# Nanobody mutations against UPF0102 protein F2799_07665

The target is UPF0102 protein F2799_07665 from an Actinomycetes bacterium.

Target sequence: MHRRAKLGQAGEDFALKHYETAGYSLVAQNARTRLGELDLIVTRPGVLVFVEVRTRRAGSSNPLESIDRRKALQVRRTAGQWLAANTTPSGISELRIDAVGITVDSSGHLASLECLEGAL

Starting nanobody: QVQLVESGGGLVQAGGSLTLSCVASGRNLRSRIVGWFRQAPGKEREFVAAIIWLLEYPNYADSVKGRFTISRDDAKNTVYLQMNSLKPEETAVYYCAAQKYPGSMDRLEDYDYWGQGTQVTVSS

A model of the two together, with the target as the first chain:
């Protein structure tokens, strides 16, 4: 397995744990659509959240530094396609797109997590 | 909970263009699906286009795809329908509608809030 793939998976697992601790449940991880892939989809009563996860090694660039307007639109459109094609949990009255930046130390442990709710 | 006011209808020649506006107000507006339907005399109300507001994700009826564009402006709480290359058979009352909870974008039954409609007349 490629080291970047293991780093990305670790970051997504840390992000998922963050949301689970905050009372969310997993809907999908690495969900594929015609327009691209969504890293994480989580829910709690009344709320559905699409999550873009960016992971770097500790000491490198800020994981969230590179999210530009074009990427944000891509994530929004991919989330829209997923929502149109899938059964949503009942009673959802609020949609949100979050960005989560994760850094991982040399031992593979979480070094930092920054969550920007509704950033995208 | 959601109120919708359409404008921009009128008389236009076949092949022409027209932009409809729907000013929306209410709670959780950004999490809503908002759409346009139309009803020609003697016909049932039919789907034209819709958008998932937050996600800027549009969907179109096959008959209008490539000619109509739905968009929204967060700052103005407004959804637009740009209609190009209009045909006489597109003469109808156009209604703005919104869903209370996300459902199918093209199903009439999934829309809970409706505007009063705006007349579009396309002459040959």
């Amino acid at each position: 397995m490629h080291r970047r793939a293991k780093l990305g998976q670790a970051g997504e697992d840390f992000a998922l744990k963050h949301y689970e601790t905050a009372g969310y449940s997993l809907v999908a991880q690495n969900a594929r659509t015609r327009l691209g892939e969504l890293d994480l989809i989580v829910t709690r009563p009344g709320v559905l959240v699409f999550v873009e996860v960016r992971t770097r090694r500790a000491g490198s660039s800020n994981p969230l530094e590179s999210i530009d307007r074009r990427k944000a639109l891509q994530v929004r459109r991919t989330a829209g396609q997923w929502l149109a094609a899938n059964t949503t949990p009942s009673g959802i009255s609020e949609l949100r797109i979050d960005a989560v930046g994760i850094t991982v130390d040399s031992s593979g442990h979480l070094a930092s997590l920054e969550c920007l709710e509704g950033a995208l | 909970q959601v109120q919708l006011v359409e404008s921009g209808g009128g008389l236009v020649q076949a092949g022409g263009s027209l932009t409809l506006s729907c000013v929306a107000s209410g709670r959780n507006l950004r999490s809503r699906i908002v759409g346009w339907f139309r009803q020609a005399p003697g016909k049932e109300r039919e789907f034209v286009a819709a958008i998932i507001w937050l996600l800027e994700y549009p969907n179109y009826a096959d008959s209008v795809k490539g000619r109509f564009t739905i968009s929204r402006d967060d700052a103005k709480n407004t959804v637009y329908l740009q209609m190009n290359s209009l045909k006489p058979e597109e003469t109808a009352v156009y209604y703005c509608a919104a869903q209370k909870y996300p459902g199918s974008m093209d199903r009439l039954e999934d829309y809970d809030y409706w505007g009063q409609g705006t007349q579009v007349t396309v002459s040959s």

The site comprises a target helix running through L73 to A84, a loop carrying G91 to S93, and a strand from E94 to I97. The nanobody's CDR1 meets the strand, CDR2 spans helix and strand, and CDR3 reaches the loop. Numbering is sequential along each chain and follows no antibody scheme.

All structures and binding effects here, however plausible, are computed rather than measured. Each variant is made from, and compared with, the best design so far, called the parent.

1. Think of I52->Y as a large downgrade to predicted binding. In CDR2, I52 rests against target L83. With tyrosine the nanobody has no reliable placement, perhaps because the ring is too bulky for this spot.

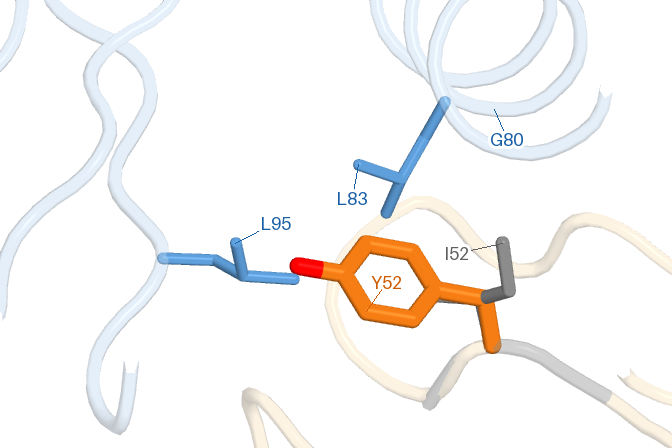
I52->Y overlaid on the parent's pose, with the old side chain gray, the new one orange, and target G80, L83 and L95 blue. In every panel, a dashed line is a polar contact in that particular model; the text counts only contacts that most of the models share.

2. Predicted affinity following Y57->N falls far below the parent's. The CDR2 tyrosine lies along the target helix over R77, G80, Q81 and A84. Asparagine probably cannot cover that surface, and no convincing complex emerges.

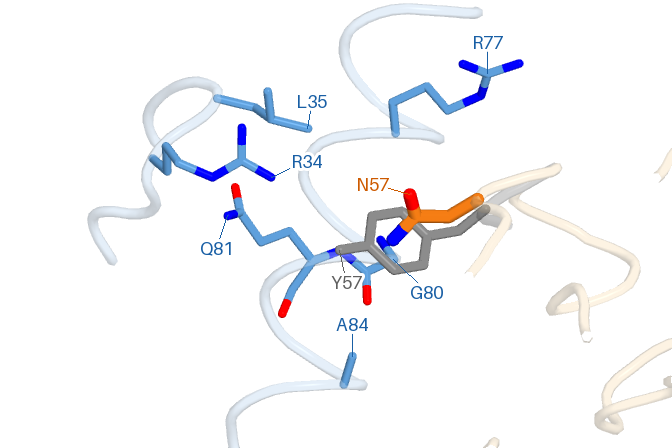
Y57->N on the parent's pose, beside target R77, G80, Q81 and A84.

3. Under S31->F, modelled binding is much worse. This CDR1 serine sits against target E94 and L95 and hydrogen-bonds to the L95 backbone. Phenylalanine removes the hydroxyl and adds bulk, either of which could explain why the pose becomes uncertain.

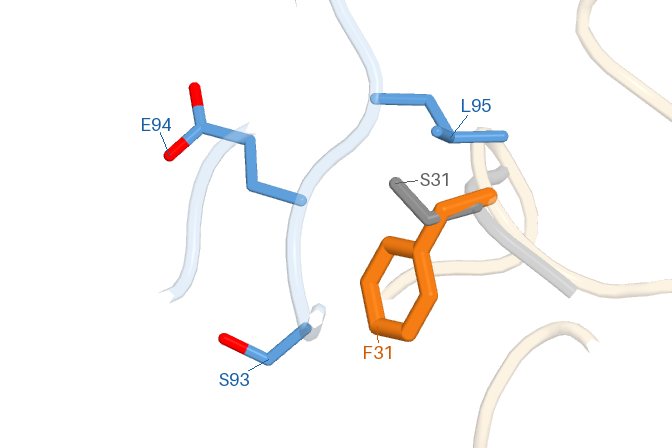
S31->F with target S93, E94 and L95.

4. L55->G with Y57->R is predicted to be strongly unfavorable for binding. In the parent, CDR2's L55 contacts target A79, G80 and I97, bridging helix and strand, while Y57 covers the helix. The variant has no dependable pose, and the two effects cannot be separated.

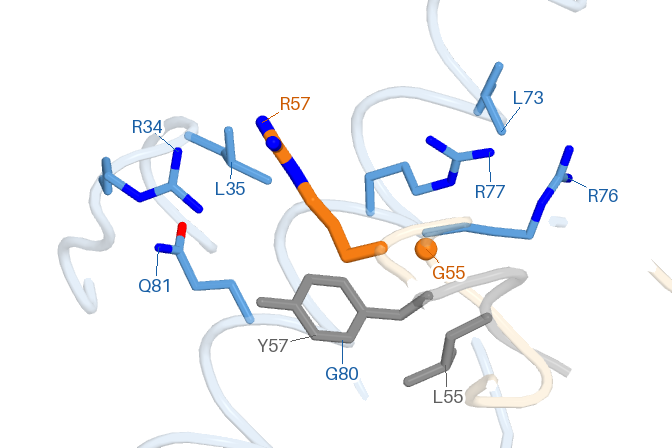
L55->G and Y57->R on the parent's pose, near target R76, R77, G80 and Q81.

5. Think of Y57->E plus P102->S as a major downgrade in expected binding. The binder gives up its ring on the helix and a CDR3 proline that only grazes target I92. Glutamate might seem suited to nearby target R77, but no trustworthy pose supports that pairing.

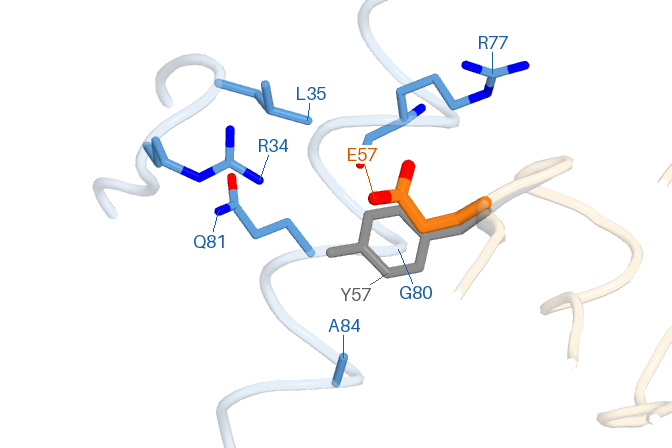
Y57->E on the parent's pose, with target R77, G80, Q81 and A84.

6. Computed affinity following P58->T and Y101->N increases, and both mutations enter the parent. In CDR3, Y101 leaned on target G91 and S93; N101 instead hydrogen-bonds to the I92 backbone, and binder P102 settles against I92. In CDR2, P58 only brushed target R77, and T58 has no lasting contact. Framework R72 also loses its like-charge approach to target R76. Either mutation could be responsible for the gain.

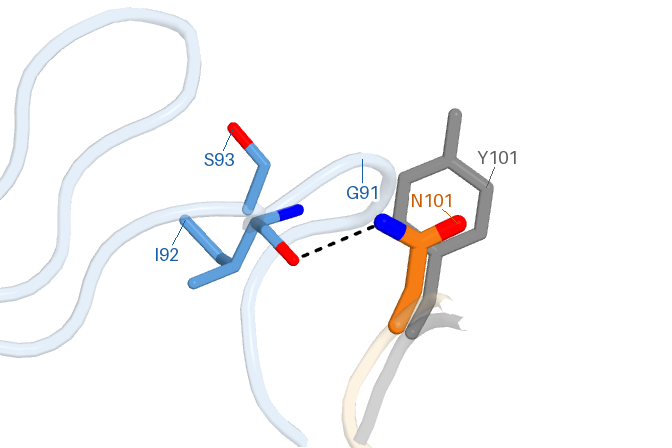
Y101->N with target G91, I92 and S93.

7. Under N101->H, predicted binding is better, and histidine is carried forward. It keeps the hydrogen bond to the target's I92 backbone and adds contact with G91. A polar ring seems to suit this loop by offering both bonding and packing.

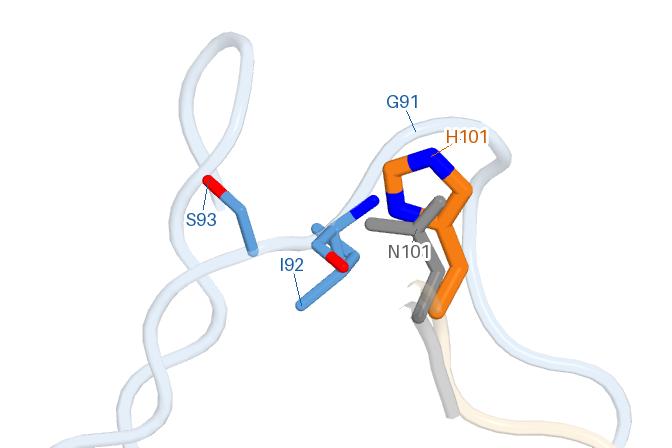
N101->H beside target G91, I92 and S93.

8. L55->H with E56->D is highly unfavorable for modelled binding, leaving no clear pose. In this parent, L55 touches target R76, A79, G80 and I97, and E56 forms a salt bridge with R76. Histidine may be too polar there, or aspartate too short to reach.

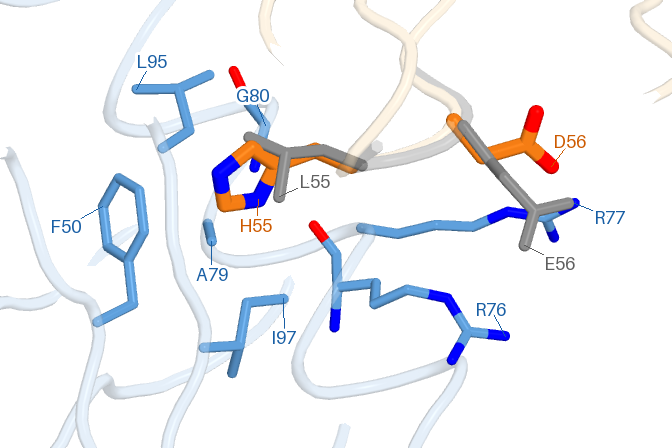
L55->H and E56->D on the parent's pose, near target R76, A79, G80 and I97.

9. Think of I52->T with Y57->W as a steep downgrade to predicted binding. Binder I52 contacted target G80 and L83, and Y57 covered G80, Q81 and A84. Threonine offers less nonpolar surface and tryptophan needs more room, but without a settled pose either cause is conjecture.

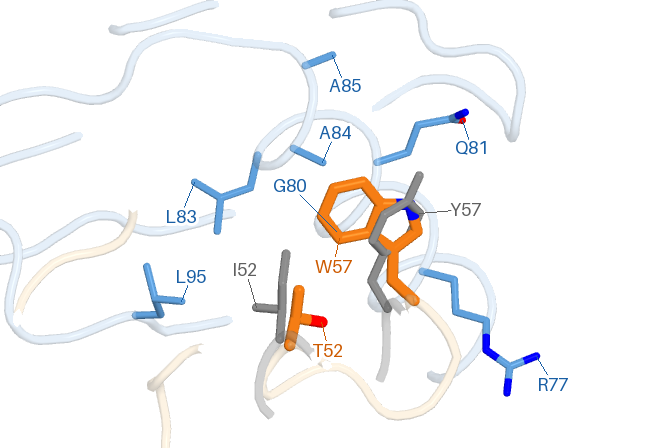
I52->T and Y57->W on the parent's pose, with target G80, Q81, L83 and A84.

10. Expected affinity following Y57->E and P102->M decreases relative to the parent. E57 keeps only target G80, losing Q81 and A84. Where P102 touched target L83 and I92, M102 touches I92 and L95 and makes a backbone-to-backbone hydrogen bond with I92. Binder H101 loses its own bond to I92 while gaining contact with S93, and binder R30 and R72 approach the like-charged target R76. Lost helix coverage and repulsion may outweigh any benefit at the loop.

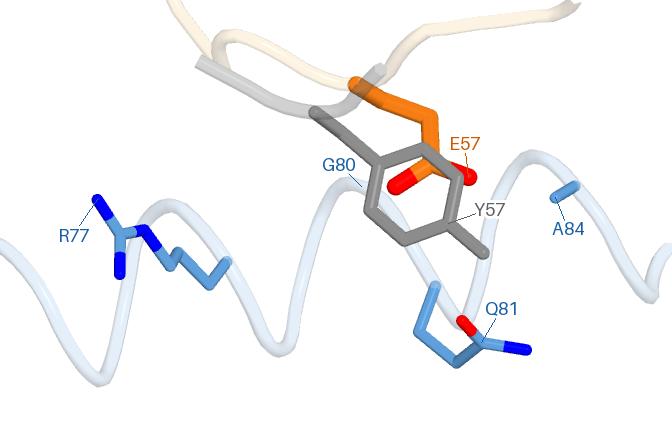
Y57->E with target R77, G80, Q81 and A84.

11. Under L54->I, computed binding is worse. Both isomers rest on target L95 from this CDR2 position, so the contacts do not explain the loss.

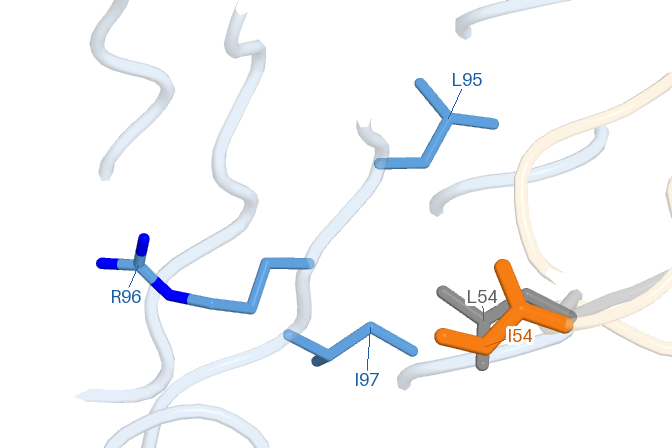
L54->I with target L95, R96 and I97.

12. H101->L is very unfavorable for predicted binding. Histidine touched target G91 and hydrogen-bonded to the I92 backbone. The variant cannot be placed reliably, plausibly because a purely nonpolar side chain has little to offer the loop's backbone groups.

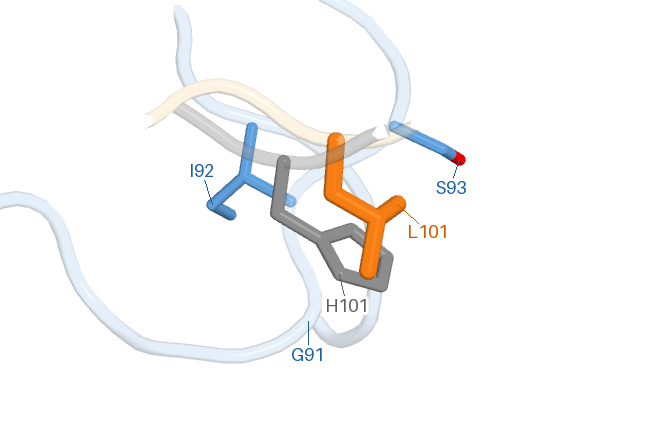
H101->L beside target G91, I92 and S93.

13. Think of S31->L with L55->Y as a severe downgrade to modelled binding. Leucine cannot replace the serine's hydroxyl beside target L95, and tyrosine may crowd the space between target G80 and I97. The pose is unresolved, and so is each mutation's share.

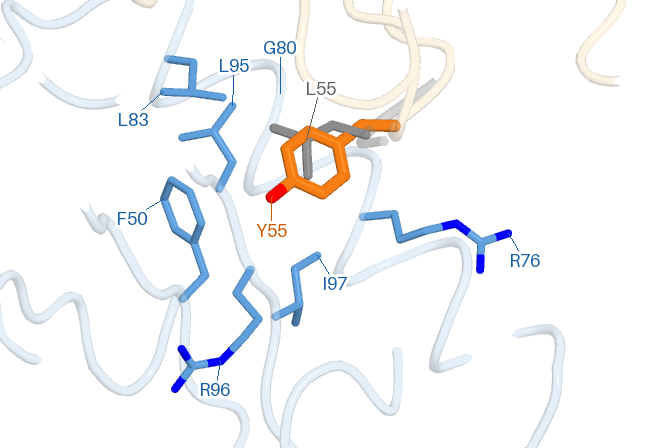
L55->Y with target F50, R76, G80 and I97.

14. Predicted affinity following L55->G drops sharply from the parent's. Glycine deletes the side chain that met target R76, A79, G80 and I97, and no credible pose remains. As a lone mutation, it points to L55 as an anchor.

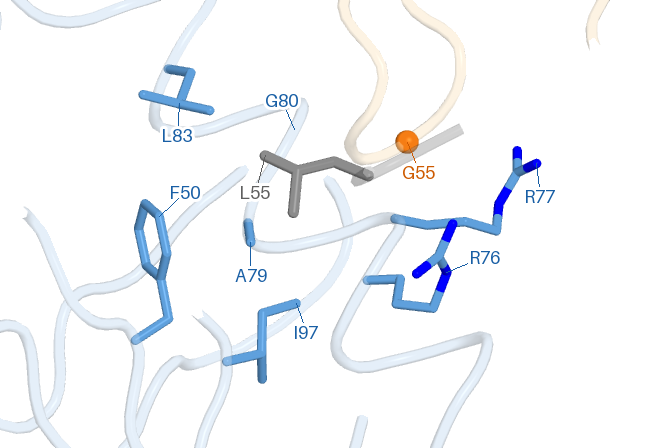
L55->G with target R76, A79, G80 and I97.

15. Under S31->L and L55->I, expected binding is far worse, with no well-defined complex. Isoleucine keeps a nonpolar group for target A79 and I97 but branches differently. Replacing the small serine at the target strand could be enough by itself, so this says little about isoleucine.

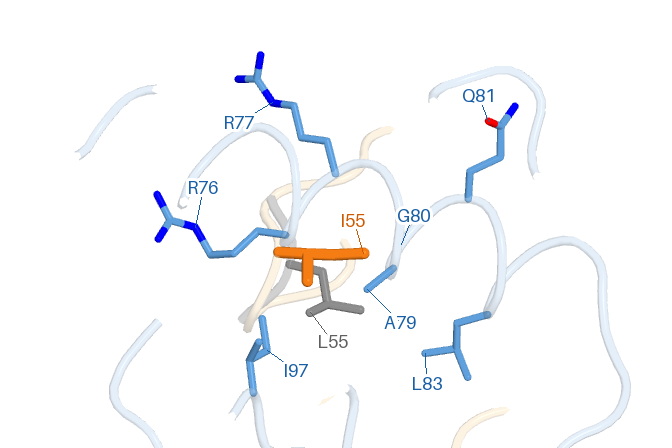
L55->I on the parent's pose, near target R76, A79, G80 and I97.

16. L55->E with P102->M is computed to be deeply unfavorable for binding. The parent's leucine meets target A79 and I97, and its proline meets L83 and I92. A charge among the leucine's nonpolar neighbors is a likely cost, though a double mutant with an uncertain pose cannot establish that.

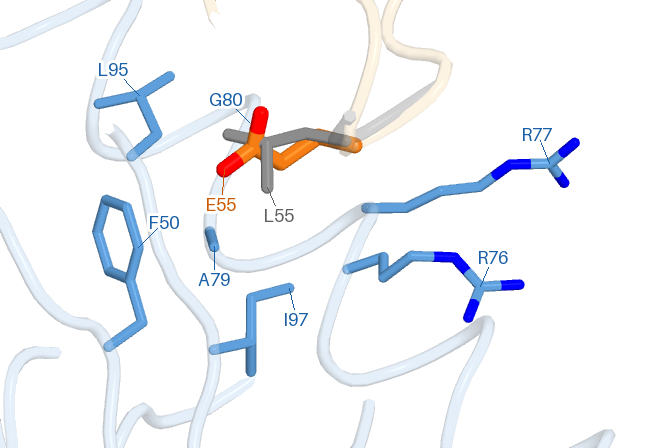
L55->E on the parent's pose, with target F50, R76, A79 and I97.

17. Think of P102->I as an upgrade to predicted binding; it joins the parent. Isoleucine retains target L83 and I92, reaches L95, and forms a backbone-to-backbone hydrogen bond with I92. Binder H101 trades its bond to I92 for contact with S93, and binder I52 leaves target G80. The gain plausibly comes from broader nonpolar packing and a backbone NH, which proline lacks.

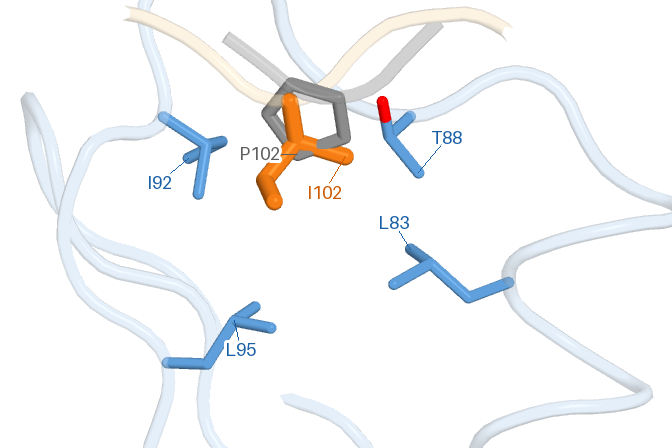
P102->I with target L83, T88, I92 and L95.

18. Modelled affinity following L55->S decreases, so the parent stands. Serine only skims target R76, R77 and G80, giving up A79 and I97. Binder L54 switches from target R96 to I97, E56 loses its salt bridge to R76, and I102 leaves target L83. Removing the leucine seems to loosen contacts well beyond its own.

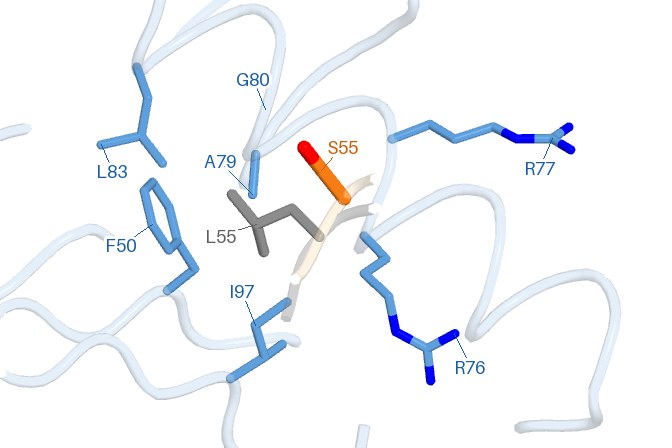
L55->S with target R76, R77, G80 and I97.

The best design is variant 17, which carries P58->T, Y101->H and P102->I and is predicted to bind far better than the start, with a confidently modelled interface.

Final sequence: QVQLVESGGGLVQAGGSLTLSCVASGRNLRSRIVGWFRQAPGKEREFVAAIIWLLEYTNYADSVKGRFTISRDDAKNTVYLQMNSLKPEETAVYYCAAQKHIGSMDRLEDYDYWGQGTQVTVSS

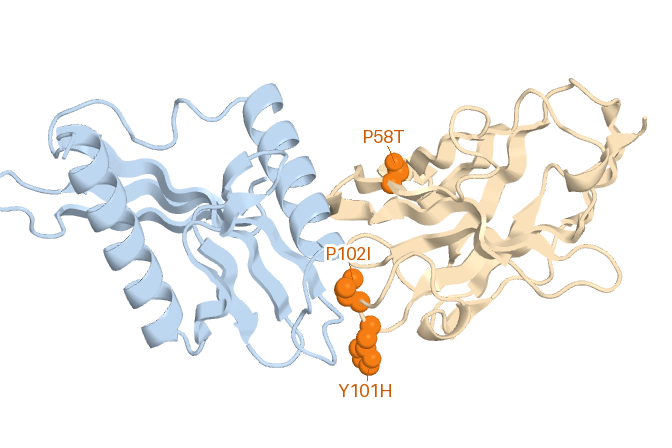
The final complex, with the target pale blue, the binder pale orange, and side chains that differ from the start as orange spheres.

Along the target's helix and strand, the predictions favor keeping the original CDR2 contacts: I52 against L83, L54 against L95 and R96, L55 bridging A79 and G80 to I97, an acidic E56 paired with R76, and Y57 covering G80 and A84 while hydrogen-bonding to Q81. In CDR1 they favor the small S31, bonded to the target's L95 backbone. At the target loop they favor a polar ring, histidine, at binder position 101, followed by a nonpolar isoleucine whose backbone can bond to target I92. Binder T58 is carried along, with no separate evidence of benefit.

The predictions argue against bulk at binder positions 31 and 52, isoleucine at 54, shrinking L55, and leucine at 101. Every variant that replaces L55 or Y57 is expected to bind less well, although most of those also carry a second mutation.